# Substitutions in a minibinder against Cas2

Target, the bacterial CRISPR-associated endoribonuclease Cas2: MMWLYVMFDLPVLTPDERRRATRFRKTLLDCGFEMAQFSVYLRFCDSKETAETHIRKVQSVLPPAGCVHIITITDKQYGNARIFQGTMQKRPPENPDQLVLL

Starting binder, 73 residues: GNIFYFQFFELKTEATLEGLLAVSARARRAKREKLAAGASVEESAREYARVFAEHGIELELLKAEAVEVPENQ

Backbone model:
């Protein structure tokens, strides 16, 4: 139904900050998010209720400081299918040199 | 106290994952520059969305939340 695109900026100057950032990222992975980029995680959700549940879980493990941006990608945008079918999985493209670089 | 900013957007336009990732990196850099220049987190979030708009990707800010986080959490 929708994807959650989670991007964050966390402090990582001190060992404690780095440890908390690592814990936050691990929590995202444990919740079924996939890392698309160092500070960008994605999760497919079959309903708005499921998406809200995962957002609440993220809120429960926030580090002491930082910022999180969440972008929802609805069925309308996802219905084009090009975001994920053509770029994330190894369907043979018409031109193999167009493999997605992340 | 310690405040964590949690901001929600909705993608209003079509985009590829590759395009979102590429613009996200640029938008994040611009946001960090705004914060370093003394902008508020909200102003930096507007800058983030503005960079997306420059690349034809519209993000609608749905809401922003400030969460107070205890130091020993």
């Amino acid at each position: 139904m929708m994807w959650l695109y989670v991007m964050f900026d966390l402090p990582v100057l001190t060992p404690d900050e780095r440890r908390r950032a690592t814990r936050f990222r691990k929590t995202l992975l444990d919740c079924g998010f996939e890392m698309a980029q160092f500070s960008v995680y994605l999760r497919f959700c079959d309903s708005k209720e499921t998406a809200e549940t995962h957002i609440r879980k993220v809120q429960s493990v926030l580090p002491p400081a930082g910022c999180v941006h969440i972008i929802t990608i609805t069925d309308k945008q996802y219905g084009n299918a090009r975001i994920f079918q053509g770029t994330m999985q190894k369907r043979p493209p018409e031109n193999p040199d167009q493999l997605v670089l992340l | 106290g310690n405040i964590f900013y949690f901001q929600f957007f909705e993608l209003k336009t079509e985009a590829t994952l590759e395009g979102l990732l590429a613009v996200s990196a640029r938008a994040r850099r611009a946001k960090r520059e705004k914060l370093a220049a003394g902008a508020s987190v909200e102003e930096s979030a507007r800058e983030y969305a503005r960079v997306f708009a420059e690349h034809g990707i519209e993000l609608e800010l749905l809401k922003a939340e400030a969460v107070e986080v205890p130091e020993n959490q």

The binder's first strand pairs with the target backbone from Gly66 to Thr72, while its first helix lies across target Tyr5, Met7 and Asp9. Nothing here was measured: all structures and effects on binding are computed predictions.

Each variant is built on and compared with the current lead, initially the starting binder. Substitutions always refer to the binder.

## Asn2Thr/Leu11Tyr

Q: What does Asn2Thr/Leu11Tyr do at opposite ends of the first strand?

A: Predicted affinity decreases sharply. Binder Asn2 originally touches target Pro64, and binder Leu11 rests against target Ile73 and Gln77. The variant cannot be placed reliably, so its contacts are unknown and neither substitution can be singled out.

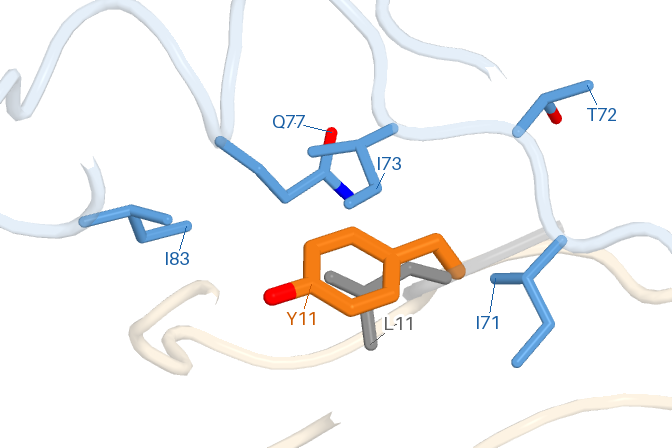
Leu11Tyr overlaid on the earlier pose, with the old side chain gray, the new one orange, and target residues including Ile73 and Gln77 blue. These views use one predicted model apiece and draw its polar contacts as dashes; a bond that most other predictions lack is treated as absent in the text.

## Glu10Gln

Q: Does removing a first-strand charge with Glu10Gln matter?

A: It is predicted to be neutral. Glutamate only grazes target Thr72, and glutamine adds equally faint contacts with target Thr74 and Gln77.

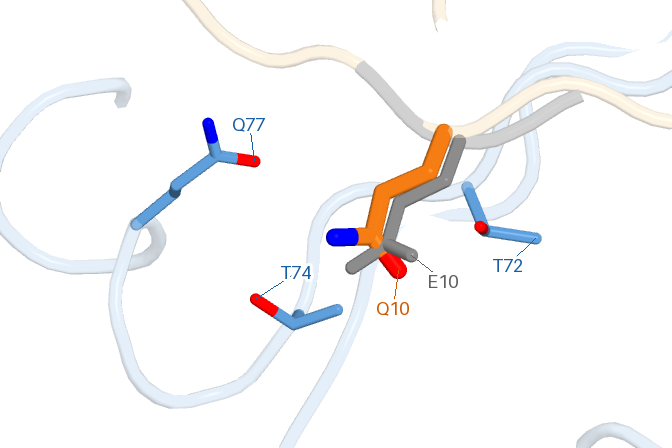
Glu10Gln beside target Thr72, Thr74 and Gln77.

## Asn2Val/Glu14Thr

Q: How do the loop substitutions Asn2Val/Glu14Thr fare?

A: Predicted binding is weaker. Beforehand, binder Asn2 meets target Pro64 and binder Glu14 brushes target Asn80. The new pose is too uncertain to explain the loss.

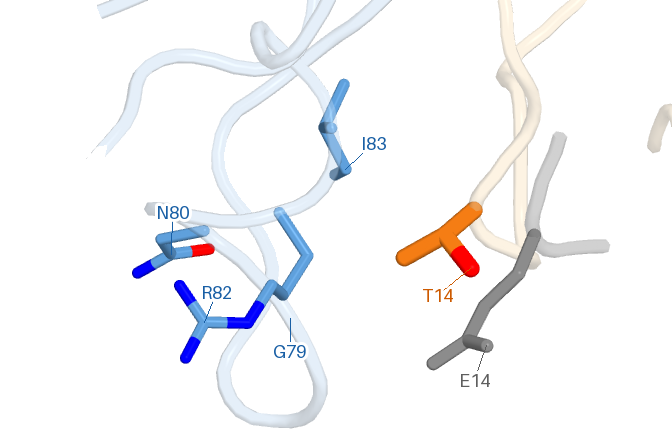
Glu14Thr near target Asn80, Arg82 and Ile83.

## Glu18Phe

Q: What happens when Glu18Phe puts a ring on the first helix?

A: It is expected to reduce affinity. Glutamate has no stable target contact, and phenylalanine merely skims target Leu99, probably leaving the hydrophobic ring exposed. Elsewhere, contacts with target Ile55 and Arg20 disappear.

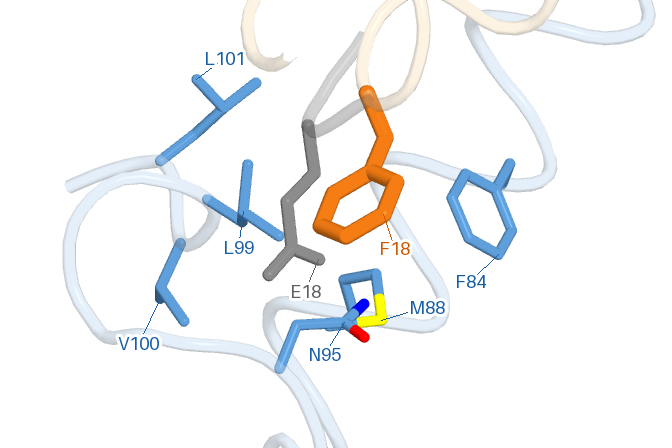
Glu18Phe with target Phe84, Met88 and Leu99.

## Gln7Asn

Q: What follows from shortening a first-strand amide with Gln7Asn?

A: Predicted affinity increases greatly, making this the current lead. Both residues pair with the backbone of target Val68 and Ile70 and hydrogen-bond to target His69, so local contacts do not explain the gain. The shorter side chain may let the first helix settle, since it gains contacts with target Met7, Gln37 and Ile73.

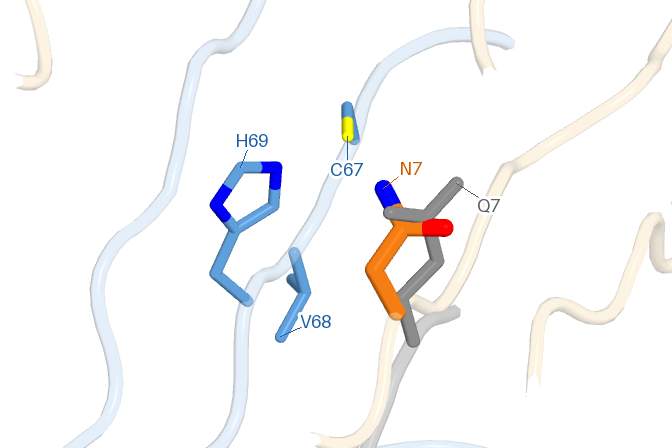
Gln7Asn beside target Cys67, Val68 and His69.

## Phe8Thr/Tyr48Leu

Q: What if Phe8Thr/Tyr48Leu removes rings from the first strand and second helix?

A: The variant is predicted to bind more tightly and becomes the current lead. Threonine largely gives up phenylalanine's contacts with target Ile55 and Ile70. Leucine stays against target Met7 and His69 but loses the hydrogen bond to target Tyr5, which now bonds to the backbone of binder Leu21. Neither substitution can be credited alone.

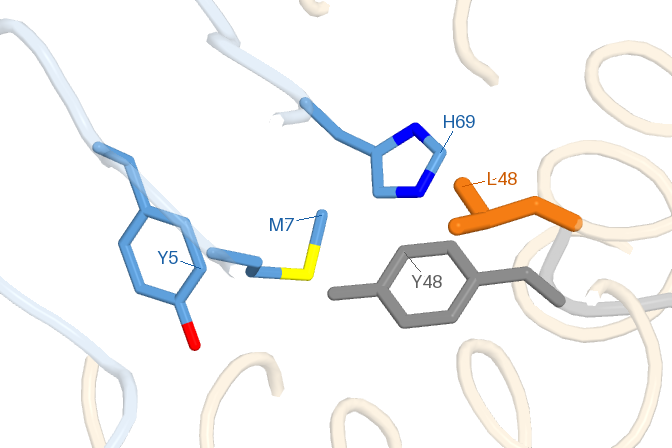
Tyr48Leu with target Tyr5, Met7 and His69.

## Glu10Gln revisited

Q: How does Glu10Gln behave in this background?

A: Predicted affinity is essentially unchanged. Glutamine now hydrogen-bonds to target Thr72, which glutamate only brushes, but these bonds may simply replace bonds to water.

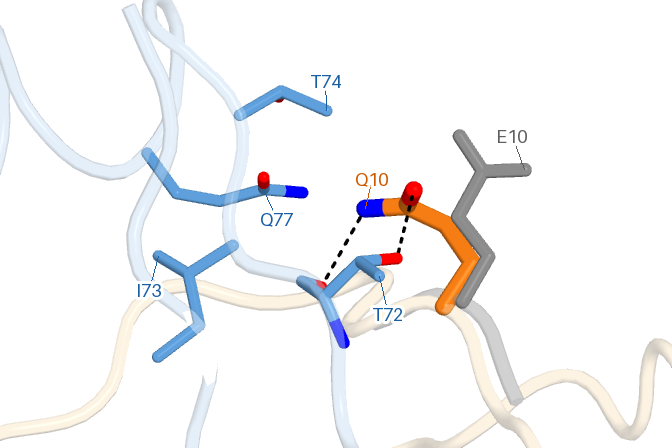
Glu10Gln near target Thr72, Ile73 and Thr74.

## Thr16Met

Q: What is the effect of Thr16Met, just before the first helix?

A: It is predicted to be strongly deleterious. Threonine lightly touches target Ile83, whereas methionine reaches target Tyr78. The binder shifts and loses hydrogen bonds to target Pro64 and His69, suggesting that the longer side chain fits only at the strand's expense.

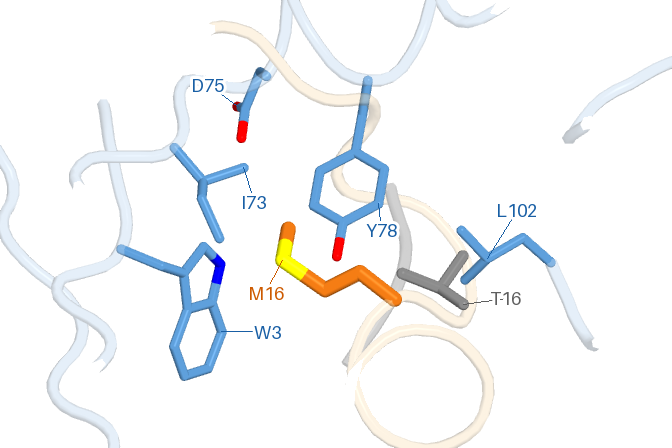
Thr16Met near target Ile73 and Tyr78, with the old binder overlaid on the new pose.

## Phe6Glu

Q: How does the first strand respond to Phe6Glu?

A: Predicted affinity decreases. Phenylalanine fills a mostly hydrophobic patch formed by target Ile55, Val58, Gln59, Leu62, Val68 and Ile70. Of these, glutamate reaches only Gln59 and Val68, and its hydrogen bond to the former apparently cannot compensate.

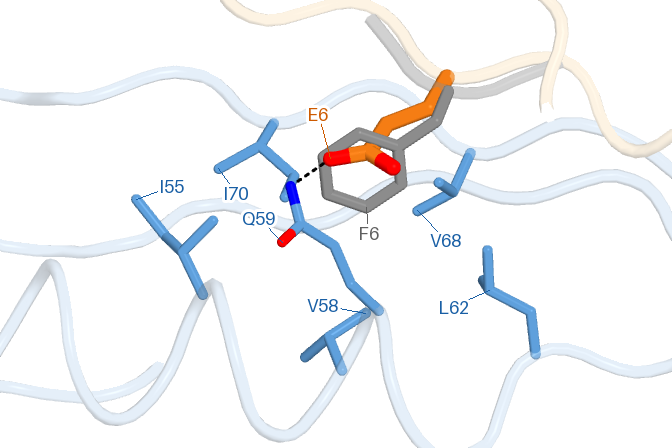
Phe6Glu among target Ile55, Gln59, Leu62 and Val68.

## Phe6Arg

Q: What about the opposite charge, Phe6Arg?

A: This variant is also predicted to bind more weakly. Arginine retains only target Val68 from that patch. With both charges disfavored, lost hydrophobic packing is the likely common cause.

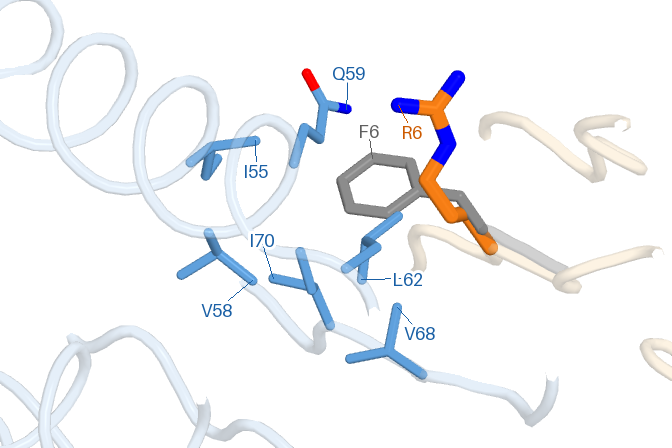
Phe6Arg among target Ile55, Leu62, Val68 and Ile70.

## Glu71Pro

Q: Does Glu71Pro in the C-terminal tail change anything?

A: Predicted binding stays about the same. Glutamate makes only glancing contact with target Arg20 and Pro64, so little seems lost when proline holds neither.

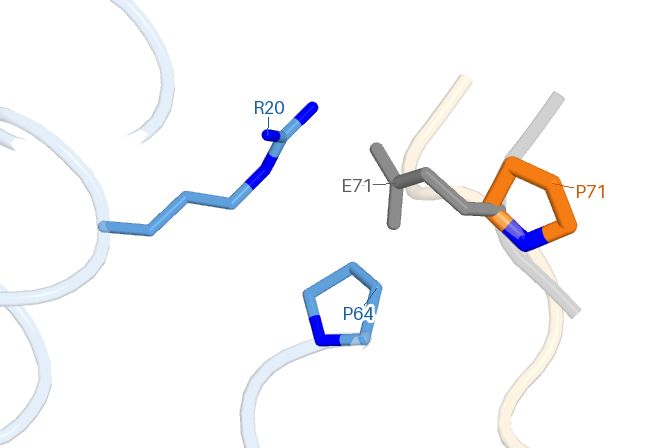
Glu71Pro with target Arg20 and Pro64.

## Asn7Glu/Arg28His

Q: What comes of altering the first strand and helix together with Asn7Glu/Arg28His?

A: The pair is expected to reduce affinity. Glutamate preserves asparagine's contacts. Histidine gains contacts with target Phe8 and His69 but forfeits arginine's salt bridge to target Asp9. A more negative binder may suit that acidic residue less well, though the two effects cannot be separated.

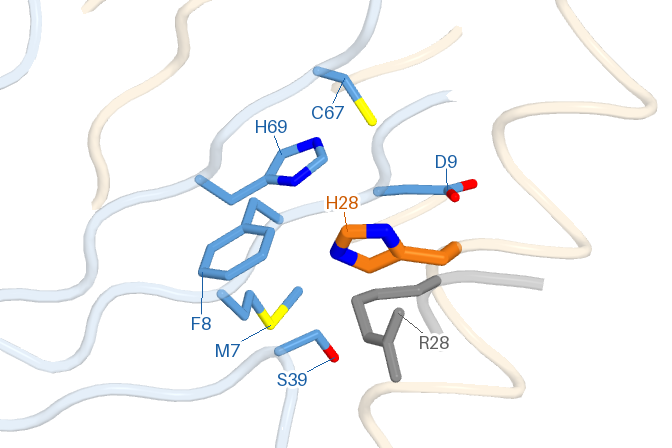
Arg28His with target Met7, Phe8, Asp9 and His69.

## Leu11Trp

Q: How does Leu11Trp fare at the end of the first strand?

A: Predicted binding is much weaker. Tryptophan keeps leucine's contacts with target Thr72 and Ile73 and adds target Gln77, so the contacts do not explain the drop. Excess bulk is plausible and would also fit the earlier variant containing Leu11Tyr.

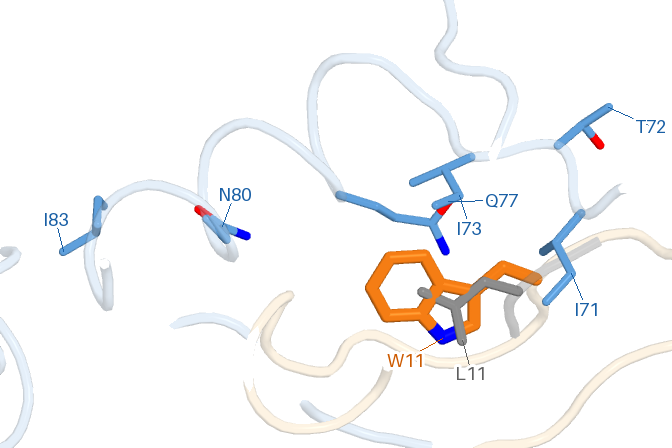
Leu11Trp beside target Thr72, Ile73 and Gln77.

## Val69Trp

Q: What does enlarging a tail residue with Val69Trp do?

A: The substitution is predicted to be neutral. Valine lies against target Pro63 and Pro64, and tryptophan against only the latter. The tail may be flexible enough to accommodate either.

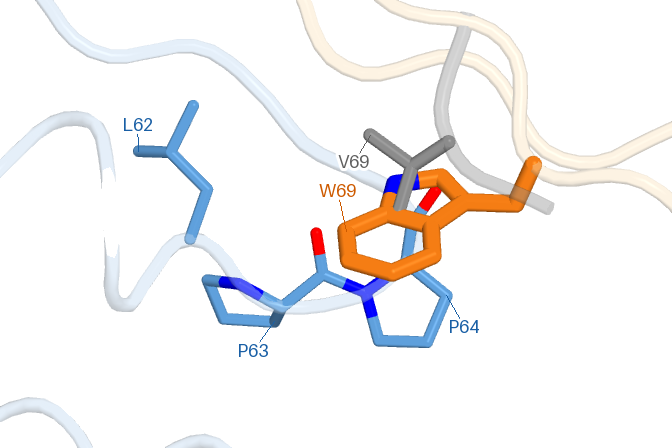
Val69Trp near target Leu62, Pro63 and Pro64.

## Phe4Thr

Q: What happens with Phe4Thr, early in the first strand?

A: It is expected to enhance affinity, and the variant becomes the current lead. Phenylalanine spreads over target Leu10 and much of the stretch from Leu62 to Val68. Threonine still touches target Leu62 and hydrogen-bonds to the backbone of target Pro63 and Ala65. A small hydroxyl-bearing residue may suit this loop because it satisfies backbone groups that a phenyl ring cannot.

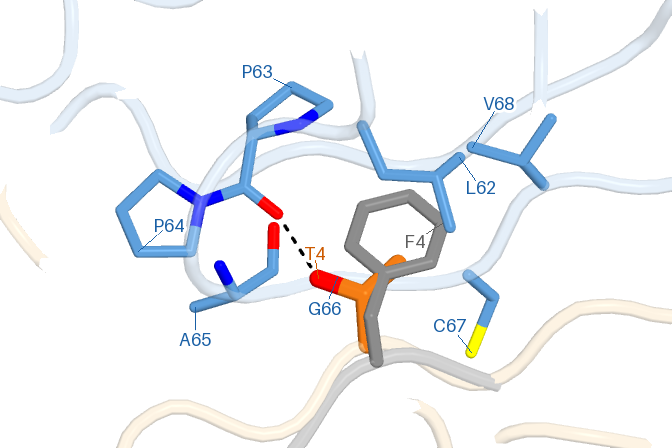
Phe4Thr beside target Leu62, Pro63 and Ala65.

## Asn7Val

Q: What if Asn7Val makes this strand position nonpolar?

A: Predicted affinity hardly moves. Both residues pair with the backbone of target Val68 and Ile70, and valine also leans on target His69. In the current lead, asparagine no longer hydrogen-bonds to that histidine, which may make its amide dispensable.

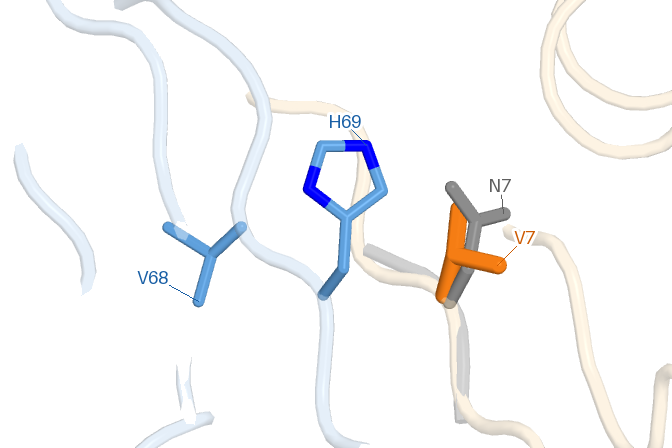
Asn7Val with target Val68 and His69.

## Tyr5Phe

Q: What is the effect of deleting a first-strand hydroxyl with Tyr5Phe?

A: It is predicted to be neutral. Either residue pairs with the backbone of target Gly66 and Val68 and covers target Cys67, suggesting that the hydroxyl contributes little.

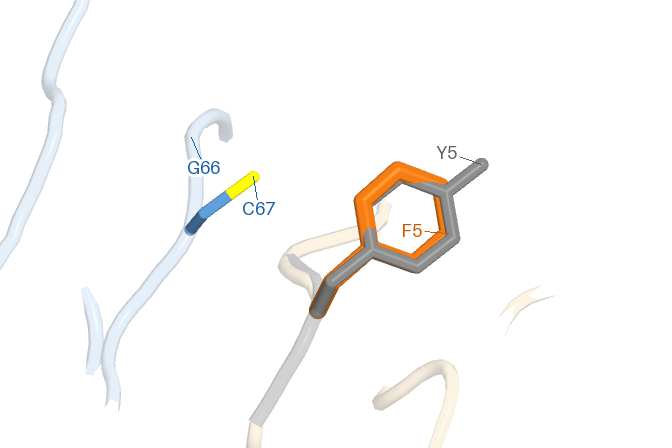
Binder Tyr5Phe beside target Gly66 and Cys67.

## The resulting design

The best design carries Phe4Thr/Gln7Asn/Phe8Thr/Tyr48Leu. Its interface is modelled with confidence, and it is predicted to bind much more tightly than the starting binder.

Sequence: GNITYFNTFELKTEATLEGLLAVSARARRAKREKLAAGASVEESARELARVFAEHGIELELLKAEAVEVPENQ

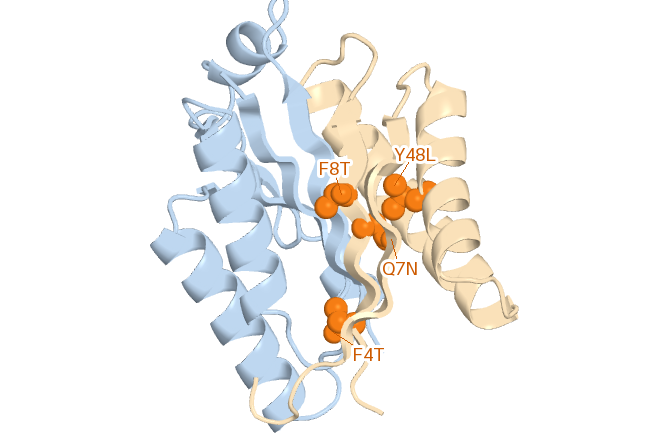
The whole complex, with Cas2 pale blue, the binder pale orange and the substituted side chains as orange spheres.

## What Cas2 wants from a binder

The predictions favor a strand, binder positions 3 to 11, that pairs with the target backbone from Pro64 to Thr72. Along it, they favor a small hydrogen-bonding side chain at position 4, a hydrophobic ring at 6, a compact residue such as asparagine or valine at 7, and leucine at 11. Binder Thr8 and Leu48 are supported only as a pair.

The first helix supplies much of the remaining modelled interface. Binder Leu17, Leu20 and Leu21 gather around target Tyr5, and binder Arg28 and Arg32 form salt bridges with target Asp9, although none of these is varied alone.

The predictions disfavor charge at binder position 6, bulky aromatics at 11, methionine at 16 and phenylalanine at 18. The substitutions tried at 5, 10, 69 and 71 are predicted to make little difference.